The target is an archaeal NifU family protein, or possibly one domain of it, with this sequence: MTATMDAQINKALDQVRQYLRVDGGDIQFVSYDAGKGEVAVRLKGHCAGCMHAQATLKNLVEQGLKEMLGEDKIKKVVNVM

Its binding site is mostly helical. Gln15, Gln18, Tyr19 and Leu20 form one part, followed by Arg21 and Asp23 in a loop. The other helical part comprises Ala53, Thr56, Asn59, Leu60, Gln63, Gly64, Glu67 and Met68.

The binder is an antibody Fv, and the starting design is: VH: QVQLVQSGAEVKKPGSSVKVSCKASGGTFSDYDISWVRQAPGQGLEWMGWIGVRNGNTNYAQKFQGRVIITADESSNTAYMELNSLKSEDTAVYYCAKLEGITVDPYLGIYIFALDIWGQGTMVTVSS VL: DIVLTQTPLSLPVSLGDQASISCRSSQSLEILPGINRLHWYLQKPGQSPKLLIYKASDRFSGVPDRFSGSGSGTDFTLKISRVEAEDLGVYFCSQEGFSMRATFGAGTKLELK

A model of the two together, with the target as the first chain:
């Protein structure tokens, strides 16, 4: 039995959280669109008016998921407010 | 000053197991992340796996999944790497090394890692 | 997996020479603008590896200034301005990824002609 893509993404996000060592923030998995290779996350606990910080965290999550799960399955990460 | 001291050389037969120890001194062992890296004679470095001592989380290279067990004992400040079902190609020097967090964005809490302290290595020879 | 390709694999030198070692990554190692998670290690004969350069260009404590690292993204270079006897050994480039997995280049042996 193969773990679902959602389960694999959640495991990978646990590794990204340790790598980032994010203190008051969290990365919440929202959804995965297998047709687009698109992962939706919510970046909680960070300054909402700091668009650069949110973009930085989103890009880092995207790098991590692509590295751990493959660019064939992970095309883009989007931040859902 | 952090130091990592490994157990002595071992000679093993195919099919057996080896358990290499890595004792830390200095610092706070529960805060350490320890990687295990091996080097076959005349060859390069090969990452085997990692343990975070505080929470016991491990991650193993695919090649060793199912054969390697990495553990840590906080009471003795010692990490262990056990490799089972040994084959002649497992003959190598086995290193433990500590990950050091390098802050690259303190505001966002973003770190990268490097292996800053290495043990002296443990030669494991697998032969009939 | 990320593959690190080092060139050359063997670099014969005379003492006092300049030396240059290349490391190419199969994927970008730029984690933040200007920040690359590429490190260099030196393994002297009979010794364990030791950290030499981190973040592509920063010298680790105690490393002489004749060592310099440069590069970004996928292409990195380690230079030694004047090789000394204690610089002989095998140089490895490395990256430590999001799963804490270390990836190493095959190594470059710096040796006397």
């Amino acid at each position: 039995m193969t773990a679902t893509m959602d389960a694999q993404i959640n495991k990978a996000l646990d590794q990204v959280r340790q790598y980032l060592r994010v203190d008051g923030g969290d990365i919440q998995f929202v959804s995965y669109d297998a047709g687009k290779g698109e992962v939706a996350v919510r970046l909680k606990g960070h300054c909402a008016g700091c668009m650069h910080a949110q973009a930085t965290l989103k890009n880092l999550v995207e790098q991590g998921l692509k590295e751990m799960l493959g660019e064939d399955k992970i095309k883009k990460v989007v931040n859902v407010m | 000053q952090v130091q990592l001291v490994q157990s002595g050389a071992e000679v093993k037969k195919p099919g057996s197991s080896v358990k290499v120890s890595c004792k830390a001194s200095g610092g706070t062992f529960s805060d350490y992340d320890i990687s295990w890296v091996r080097q076959a004679p005349g060859q390069g470095l090969e990452w085997m796996g990692w343990i975070g001592v505080r929470n016991g989380n491990t991650n193993y290279a695919q090649k060793f999944q199912g054969r390697v067990i990495i553990t840590a004992d906080e009471s003795s400040n010692t990490a262990y790497m056990e490799l089972n079902s040994l084959k002649s190609e497992d003959t190598a020097v086995y290193y433990c090394a500590k990950l050091e967090g390098i802050t690259v964005d303190p505001y966002l809490g973003i770190y990268i890692f490097a292996l800053d302290i290495w043990g002296q290595g443990t030669m494991v020879t697998v032969s009939s | 997996d990320i593959v690190l390709t080092q060139t050359p694999l063997s670099l014969p030198v005379s003492l006092g020479d300049q030396a240059s070692i290349s490391c190419r990554s199969s994927q970008s190692l730029e984690i933040l603008p200007g920040i690359n998670r590429l490190h260099w290690y030196l393994q002297k004969p009979g010794q364990s590896p030791k950290l030499l350069i981190y973040k592509a260009s920063d010298r680790f404590s105690g490393v002489p200034d004749r060592f310099s690292g440069s590069g970004s993204g996928t292409d990195f270079t380690l230079k030694i301005s004047r090789v000394e006897a204690e610089d002989l050994g095998v140089y490895f480039c490395s990256q430590e990824g999001f799963s804490m997995r270390a990836t190493f280049g095959a190594g470059t042996k710096l040796e006397l002609k």

Binder residues carry H: for the heavy chain or L: for the light chain, while target residues have no prefix. Numbering is sequential along each chain. Every structure and every effect on binding described here comes from a computer prediction, not from measurement.

At the start, CDR-H3 sets H:Leu108 against Ala53, Thr56 and Leu57, and H:Ile110 against Leu20 and Leu60, while H:Tyr111, H:Ile112 and H:Phe113 gather around Tyr19 and Arg21. In the light chain, L:Ile31 meets Tyr19 and Leu60, L:Phe98 spans both helical parts, and L:Ser99 rests on Met68. Salt bridges join H:Asp33 to Arg21 and L:Arg37 to Glu67. This design is the current lead, and each change is made on the current lead and compared with it.

What happens when H:G109A adds a methyl group in CDR-H3? The modelled interaction stays about the same, and the change is not kept. Glycine only grazes Leu20, Arg21 and Val22, whereas alanine forms a backbone-to-backbone hydrogen bond with Arg21. Meanwhile L:Phe98 loses its packing against Glu67, so the gain and loss may cancel.

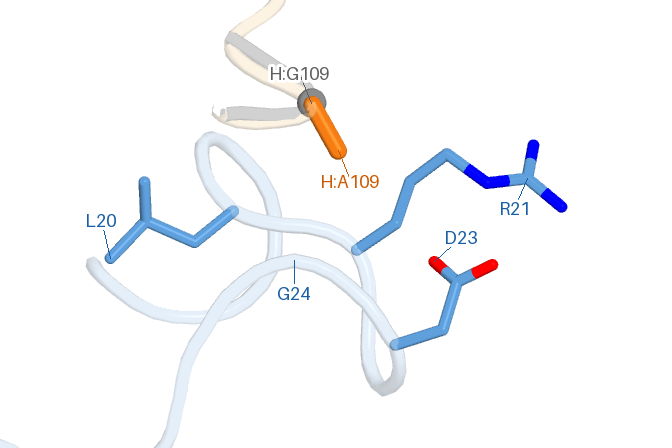
H:G109A is shown near Leu20, Arg21 and Asp23, with the old side chain gray, the new one orange and target residues blue. Dashes in these pictures mark polar contacts in a single prediction; only those that persist from model to model count as bonds in the text.

Does H:Y107L, an aromatic-to-aliphatic swap in the same loop, make a difference? Predicted binding is essentially unchanged, so tyrosine stays. It brushes Cys47 and Cys50, while leucine makes no lasting contact with the target. The ring's light touch apparently contributes little.

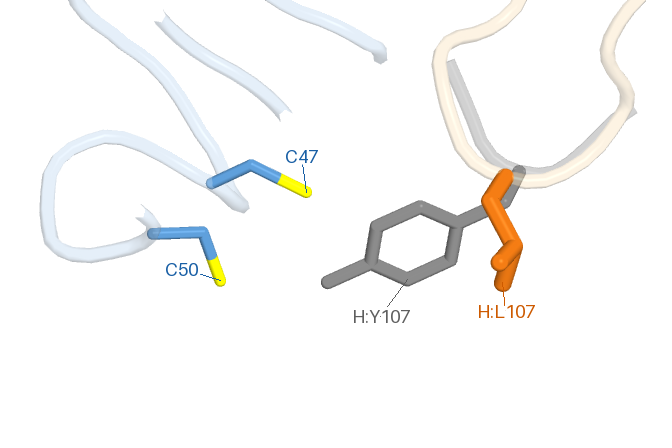
H:Y107L is shown with Cys47 and Cys50.

How does L:L32I in CDR-L1 fare? The design is predicted to bind more weakly and is set aside. Leucine only just reaches Thr56, yet with isoleucine the antibody cannot be placed reliably on the target. Branching closer to the backbone might disturb the loop, but the contacts alone do not explain the loss.

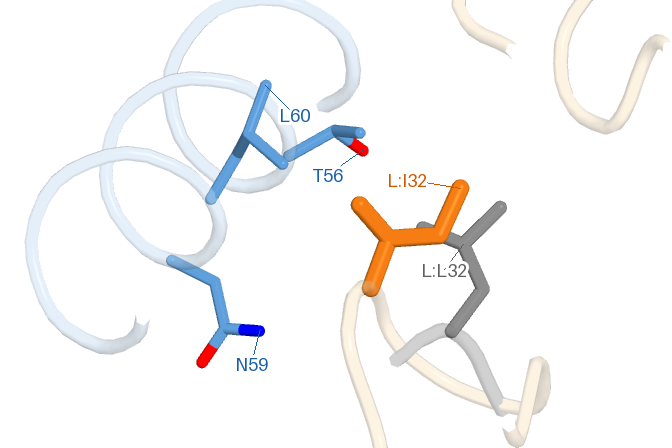
L:L32I is shown with Thr56, Asn59 and Leu60.

What does H:F113I do in CDR-H3? The modelled interaction gets weaker, and phenylalanine is retained. Its ring lies against Tyr19 and Arg21, while the isoleucine design has no well-defined binding arrangement. A flat aromatic face suits both a tyrosine ring and an arginine side chain, so hydrophobicity alone is probably not enough here.

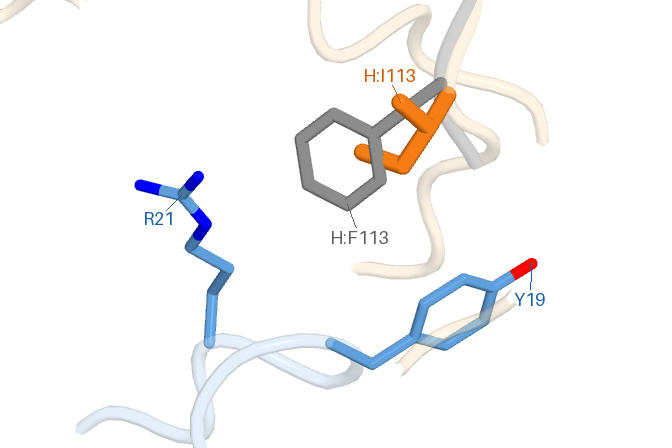
H:F113I is laid onto the earlier design's pose, beside Tyr19 and Arg21.

And L:F98L, in CDR-L3? It is disfavored by the calculation and dropped. Phenylalanine contacts Tyr19, Leu60, Gln63, Gly64, Glu67 and Met68, and its backbone hydrogen-bonds to Glu67. With leucine, the geometry of the complex becomes uncertain. Gly64 has no side chain and plausibly leaves a shallow hollow on the helix, which a broad ring covers better than leucine can.

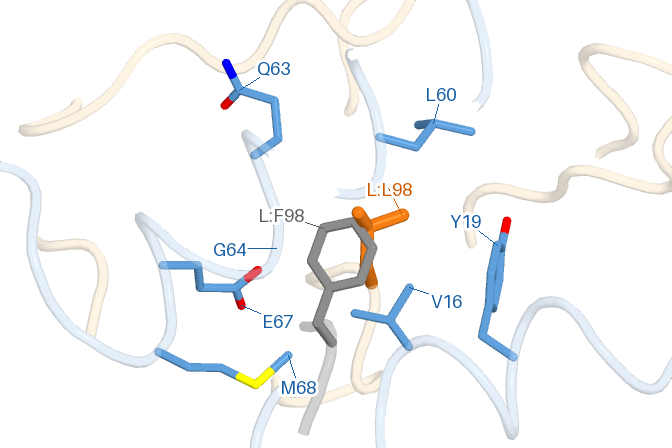
L:F98L is shown among Tyr19, Leu60, Gln63, Gly64, Glu67 and Met68.

What comes of putting a ring into CDR-H3 with H:L108F? Predicted binding weakens, leaving the current lead in place. Leucine fits against Ala53, Thr56 and Leu57, but the phenylalanine design finds no dependable position on the target. The larger, stiffer side chain may be the wrong shape for this patch.

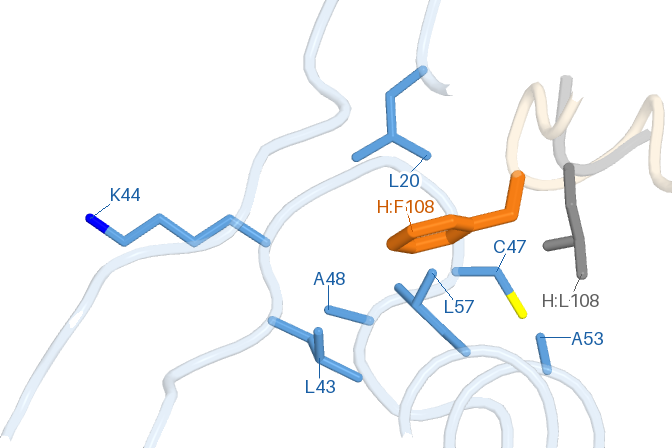
H:L108F is shown with Leu20, Cys47, Ala53 and Leu57.

How does the complex respond to H:G109R, which brings a long, positive side chain into CDR-H3? The modelled interaction gets much stronger, and this design becomes the current lead. Glycine skims Leu20, Arg21 and Val22, while arginine skims only Leu20. Elsewhere H:Tyr111 gains a backbone hydrogen bond to Tyr19, H:Ile110 loses its packing on Leu20, and L:Phe98 loses its packing on Met68. Arginine forms no salt bridge, and its own contacts do not explain the gain, which may come from how the loop settles.

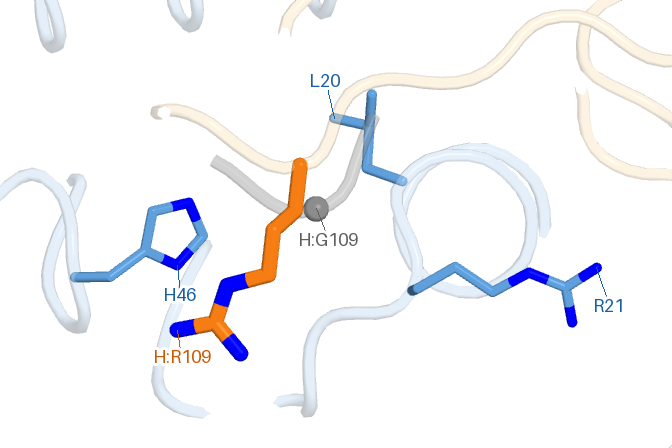
H:G109R is shown with Leu20, Arg21 and His46.

What about H:L108Y, next door to the new arginine? This design is predicted to bind far more weakly and is discarded. Leucine rests on both Ala53 and Thr56, but tyrosine keeps only Ala53, and the hydrogen bond from H:Tyr111 to Tyr19 disappears. Together with the phenylalanine result, this suggests that the patch accepts a compact aliphatic group more readily than a ring.

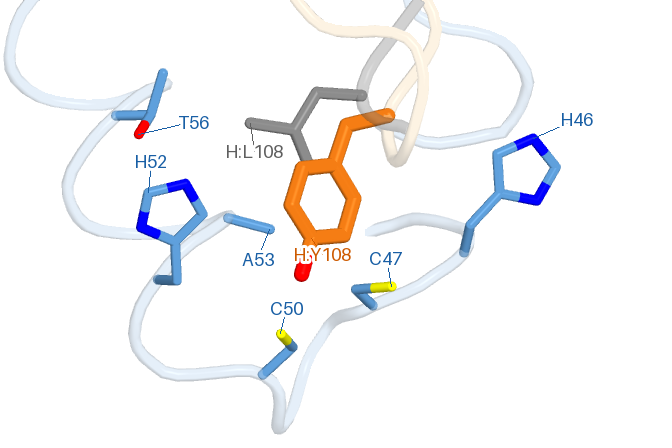
H:L108Y is shown with His46, His52, Ala53 and Thr56.

Does adding a hydroxyl through L:F98Y matter? The calculation strongly disfavors it, so phenylalanine remains. In the current lead, this residue nestles among Tyr19, Leu60, Gln63, Gly64 and Glu67, whereas no trustworthy complex emerges with tyrosine. The hydroxyl may lack room, or may be buried without a hydrogen-bond partner.

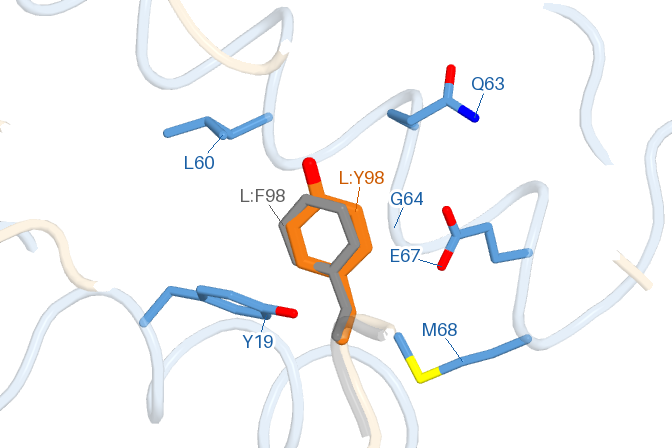
L:F98Y is shown among Tyr19, Leu60, Gln63, Gly64 and Glu67.

What follows from L:G97W, which trades the smallest residue for the largest in CDR-L3? The modelled interaction gets far weaker, and glycine is kept. Glycine lightly touches Tyr19 and Glu67, and tryptophan leaves the antibody's placement in doubt. Its bulk could crowd the interface, or the loop may need glycine's backbone freedom to present L:Phe98.

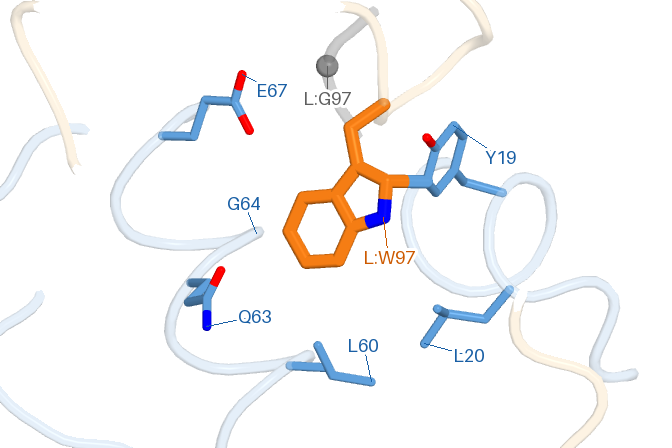
L:G97W is shown with Tyr19, Leu20, Leu60 and Glu67.

How does a small polar residue do in CDR-H3, with H:R109S? The design is predicted to bind more weakly, so arginine carries on. Arginine grazes Leu20, and serine grazes Leu20 and Arg21. Such similar, faint contacts do not account for the difference.

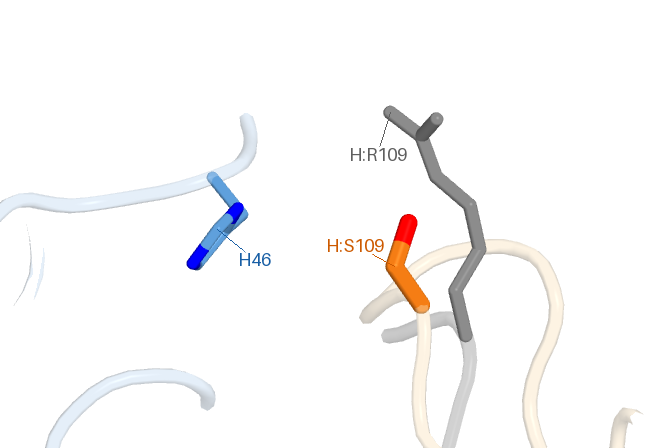
H:R109S is shown with His46.

What is the effect of L:E96V, which removes a negative charge from CDR-L3? The design is predicted to bind more tightly and becomes the current lead, with H:Arg109 retained. Glutamate and valine both make only marginal contact with Tyr19, and H:Tyr111 loses its backbone hydrogen bond to that residue. No new contact explains the gain. One possibility is that a neutral side chain is easier than a carboxylate to shield from water near the interface.

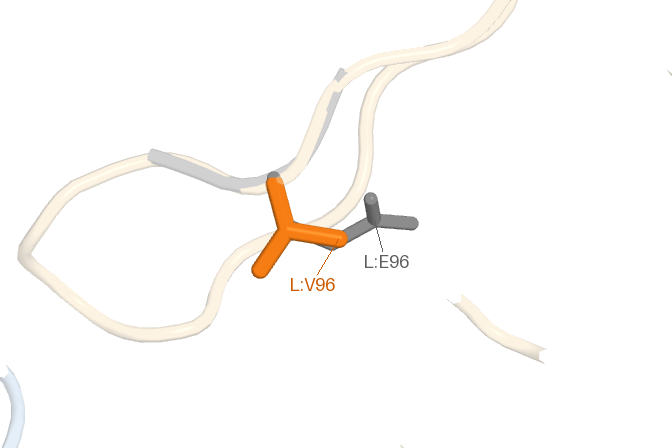
L:E96V is shown with no target residue close enough to be drawn.

Where does L:F98T take this design? Predicted binding falls sharply, and the change is rejected. Phenylalanine here covers Tyr19, Gln63, Gly64 and Glu67 and keeps its backbone hydrogen bond to Glu67. Threonine gives no convincing bound arrangement, probably because it is too small and polar to replace the ring.

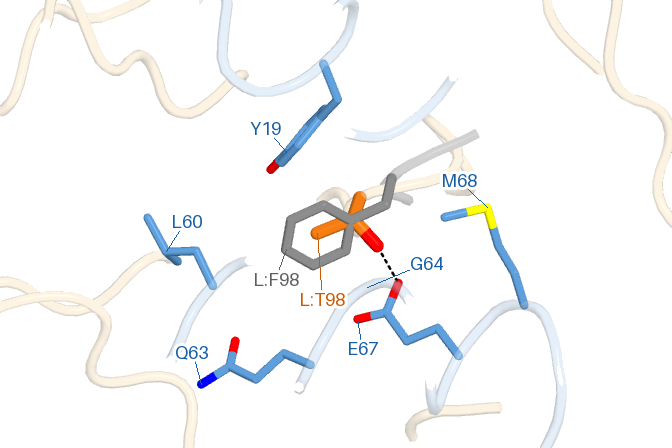
L:F98T is shown among Tyr19, Gln63, Gly64 and Glu67.

What if H:R109A trims the CDR-H3 arginine to a methyl group? The modelled interaction holds roughly level, and the current lead keeps arginine. Arginine brushes Leu20 and Asp23, and alanine only Leu20. In this background, neither length nor positive charge seems necessary.

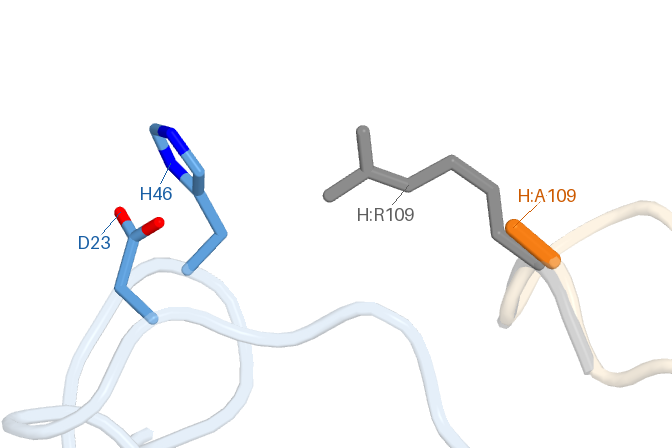
H:R109A is shown with Asp23 and His46.

And if H:R109E reverses the charge? This is heavily disfavored by the calculation and is not adopted. Faint contacts with Leu20 and Asp23 give way to faint ones with Tyr19, Leu20 and Arg21. Elsewhere L:Leu32 gains packing on Leu60, L:Phe98 regains Met68 and L:Val96 makes a backbone hydrogen bond to Tyr19, while H:Trp50 comes off Gln18. Repulsion from Asp23 may contribute, and the added contacts evidently do not compensate.

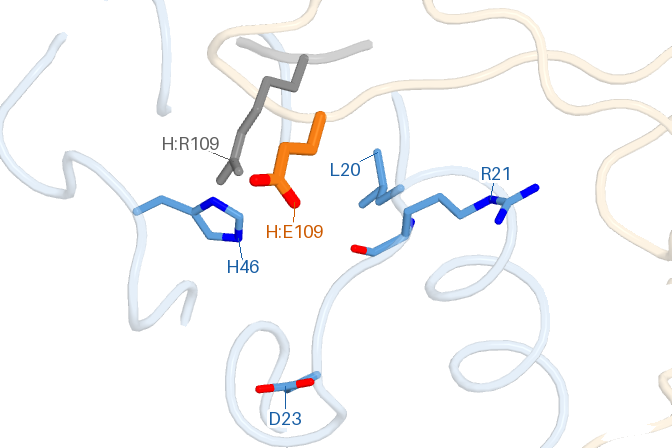
H:R109E is shown with Leu20, Arg21, Asp23 and His46.

What does L:E30V, a glutamate-to-valine change in CDR-L1, bring? Predicted binding is about equal, so glutamate stays. Either residue only skims Gln63, and L:Ile31 loses its packing on Tyr19 without an evident cost. The charge at this position appears to matter little.

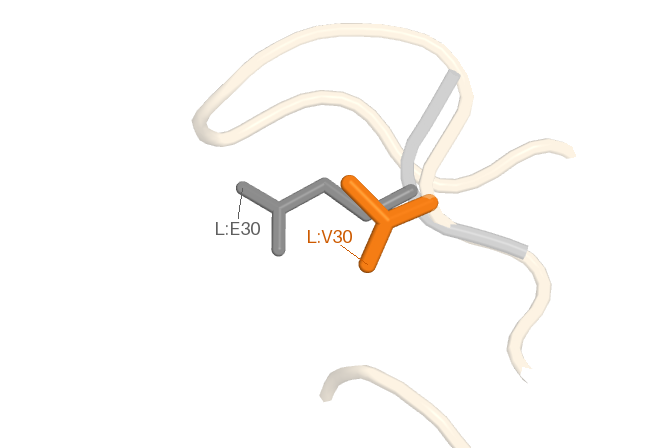
L:E30V is shown with no target residue near enough to be drawn.

What happens when H:R109G restores the original CDR-H3 residue? The modelled interaction gets much weaker, and arginine is retained. Glycine grazes Leu20, Arg21 and Val22 instead of Leu20 and Asp23, while L:Leu32 gains packing on Leu60 and L:Phe98 on Met68. Glycine may leave the loop too flexible. However, alanine does no better than glycine in the starting design, so any such effect would depend on the surrounding sequence.

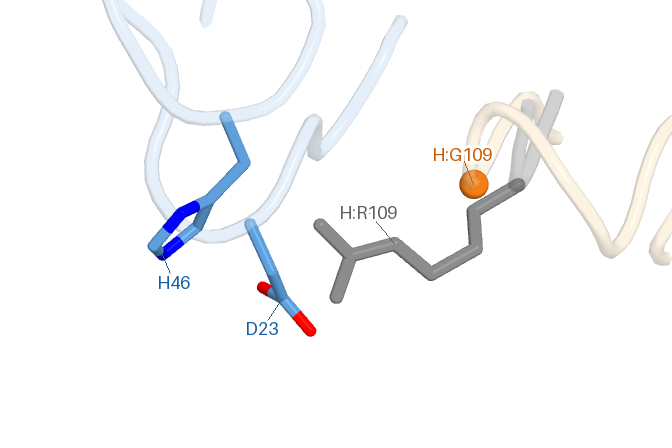
H:R109G is shown with Asp23 and His46.

Does H:T103V, replacing a hydroxyl with a methyl in CDR-H3, shift the result? The calculation shows no real preference, and threonine stays. Neither residue keeps in contact with the target. H:Tyr111 regains its backbone hydrogen bond to Tyr19, which suggests that this bond is not decisive by itself.

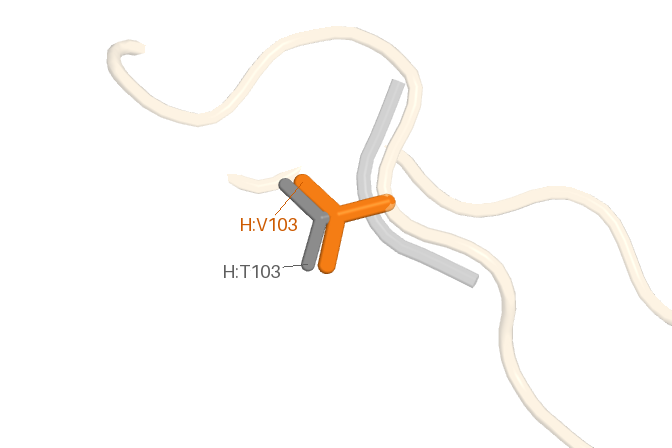
H:T103V is shown with no target residue within drawing range.

The best design overall carries H:G109R and L:E96V and is predicted to bind far more tightly than the start, with a confidently modelled interface. Its sequence is: VH: QVQLVQSGAEVKKPGSSVKVSCKASGGTFSDYDISWVRQAPGQGLEWMGWIGVRNGNTNYAQKFQGRVIITADESSNTAYMELNSLKSEDTAVYYCAKLEGITVDPYLRIYIFALDIWGQGTMVTVSS VL: DIVLTQTPLSLPVSLGDQASISCRSSQSLEILPGINRLHWYLQKPGQSPKLLIYKASDRFSGVPDRFSGSGSGTDFTLKISRVEAEDLGVYFCSQVGFSMRATFGAGTKLELK

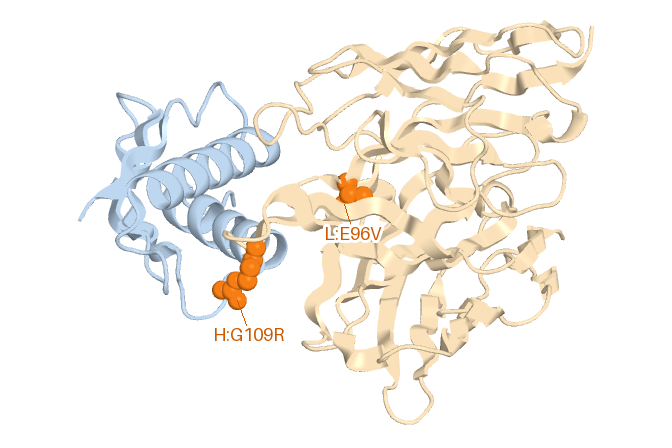
The whole final complex is shown with the target pale blue, the binder pale orange and the side chains that differ from the start as orange spheres.

For this target, the predictions favor well-fitted hydrophobic side chains flanked by salt bridges. L:Phe98 supplies a plain aromatic ring over Tyr19, Gln63, Gly64 and Glu67, where leucine, tyrosine and threonine all do worse. H:Phe113 is preferred to isoleucine against Tyr19, and H:Leu108 to either ring tried against Ala53 and Thr56. H:Ile110 and L:Ile31 cover Leu60, H:Trp50 and L:Met100 meet Gln18, and H:Asp33 and L:Arg37 pair with Arg21 and Glu67, although no change tests these positions directly.

The predicted gains come from positions that hardly contact the target. At H:109 the calculation favors arginine, with alanine comparable once L:Val96 is present, and argues against serine and especially glutamate or glycine. At L:96 it favors valine over glutamate. It also advises against tryptophan at L:97 and isoleucine at L:32, so even a residue with only a glancing contact needs careful choosing.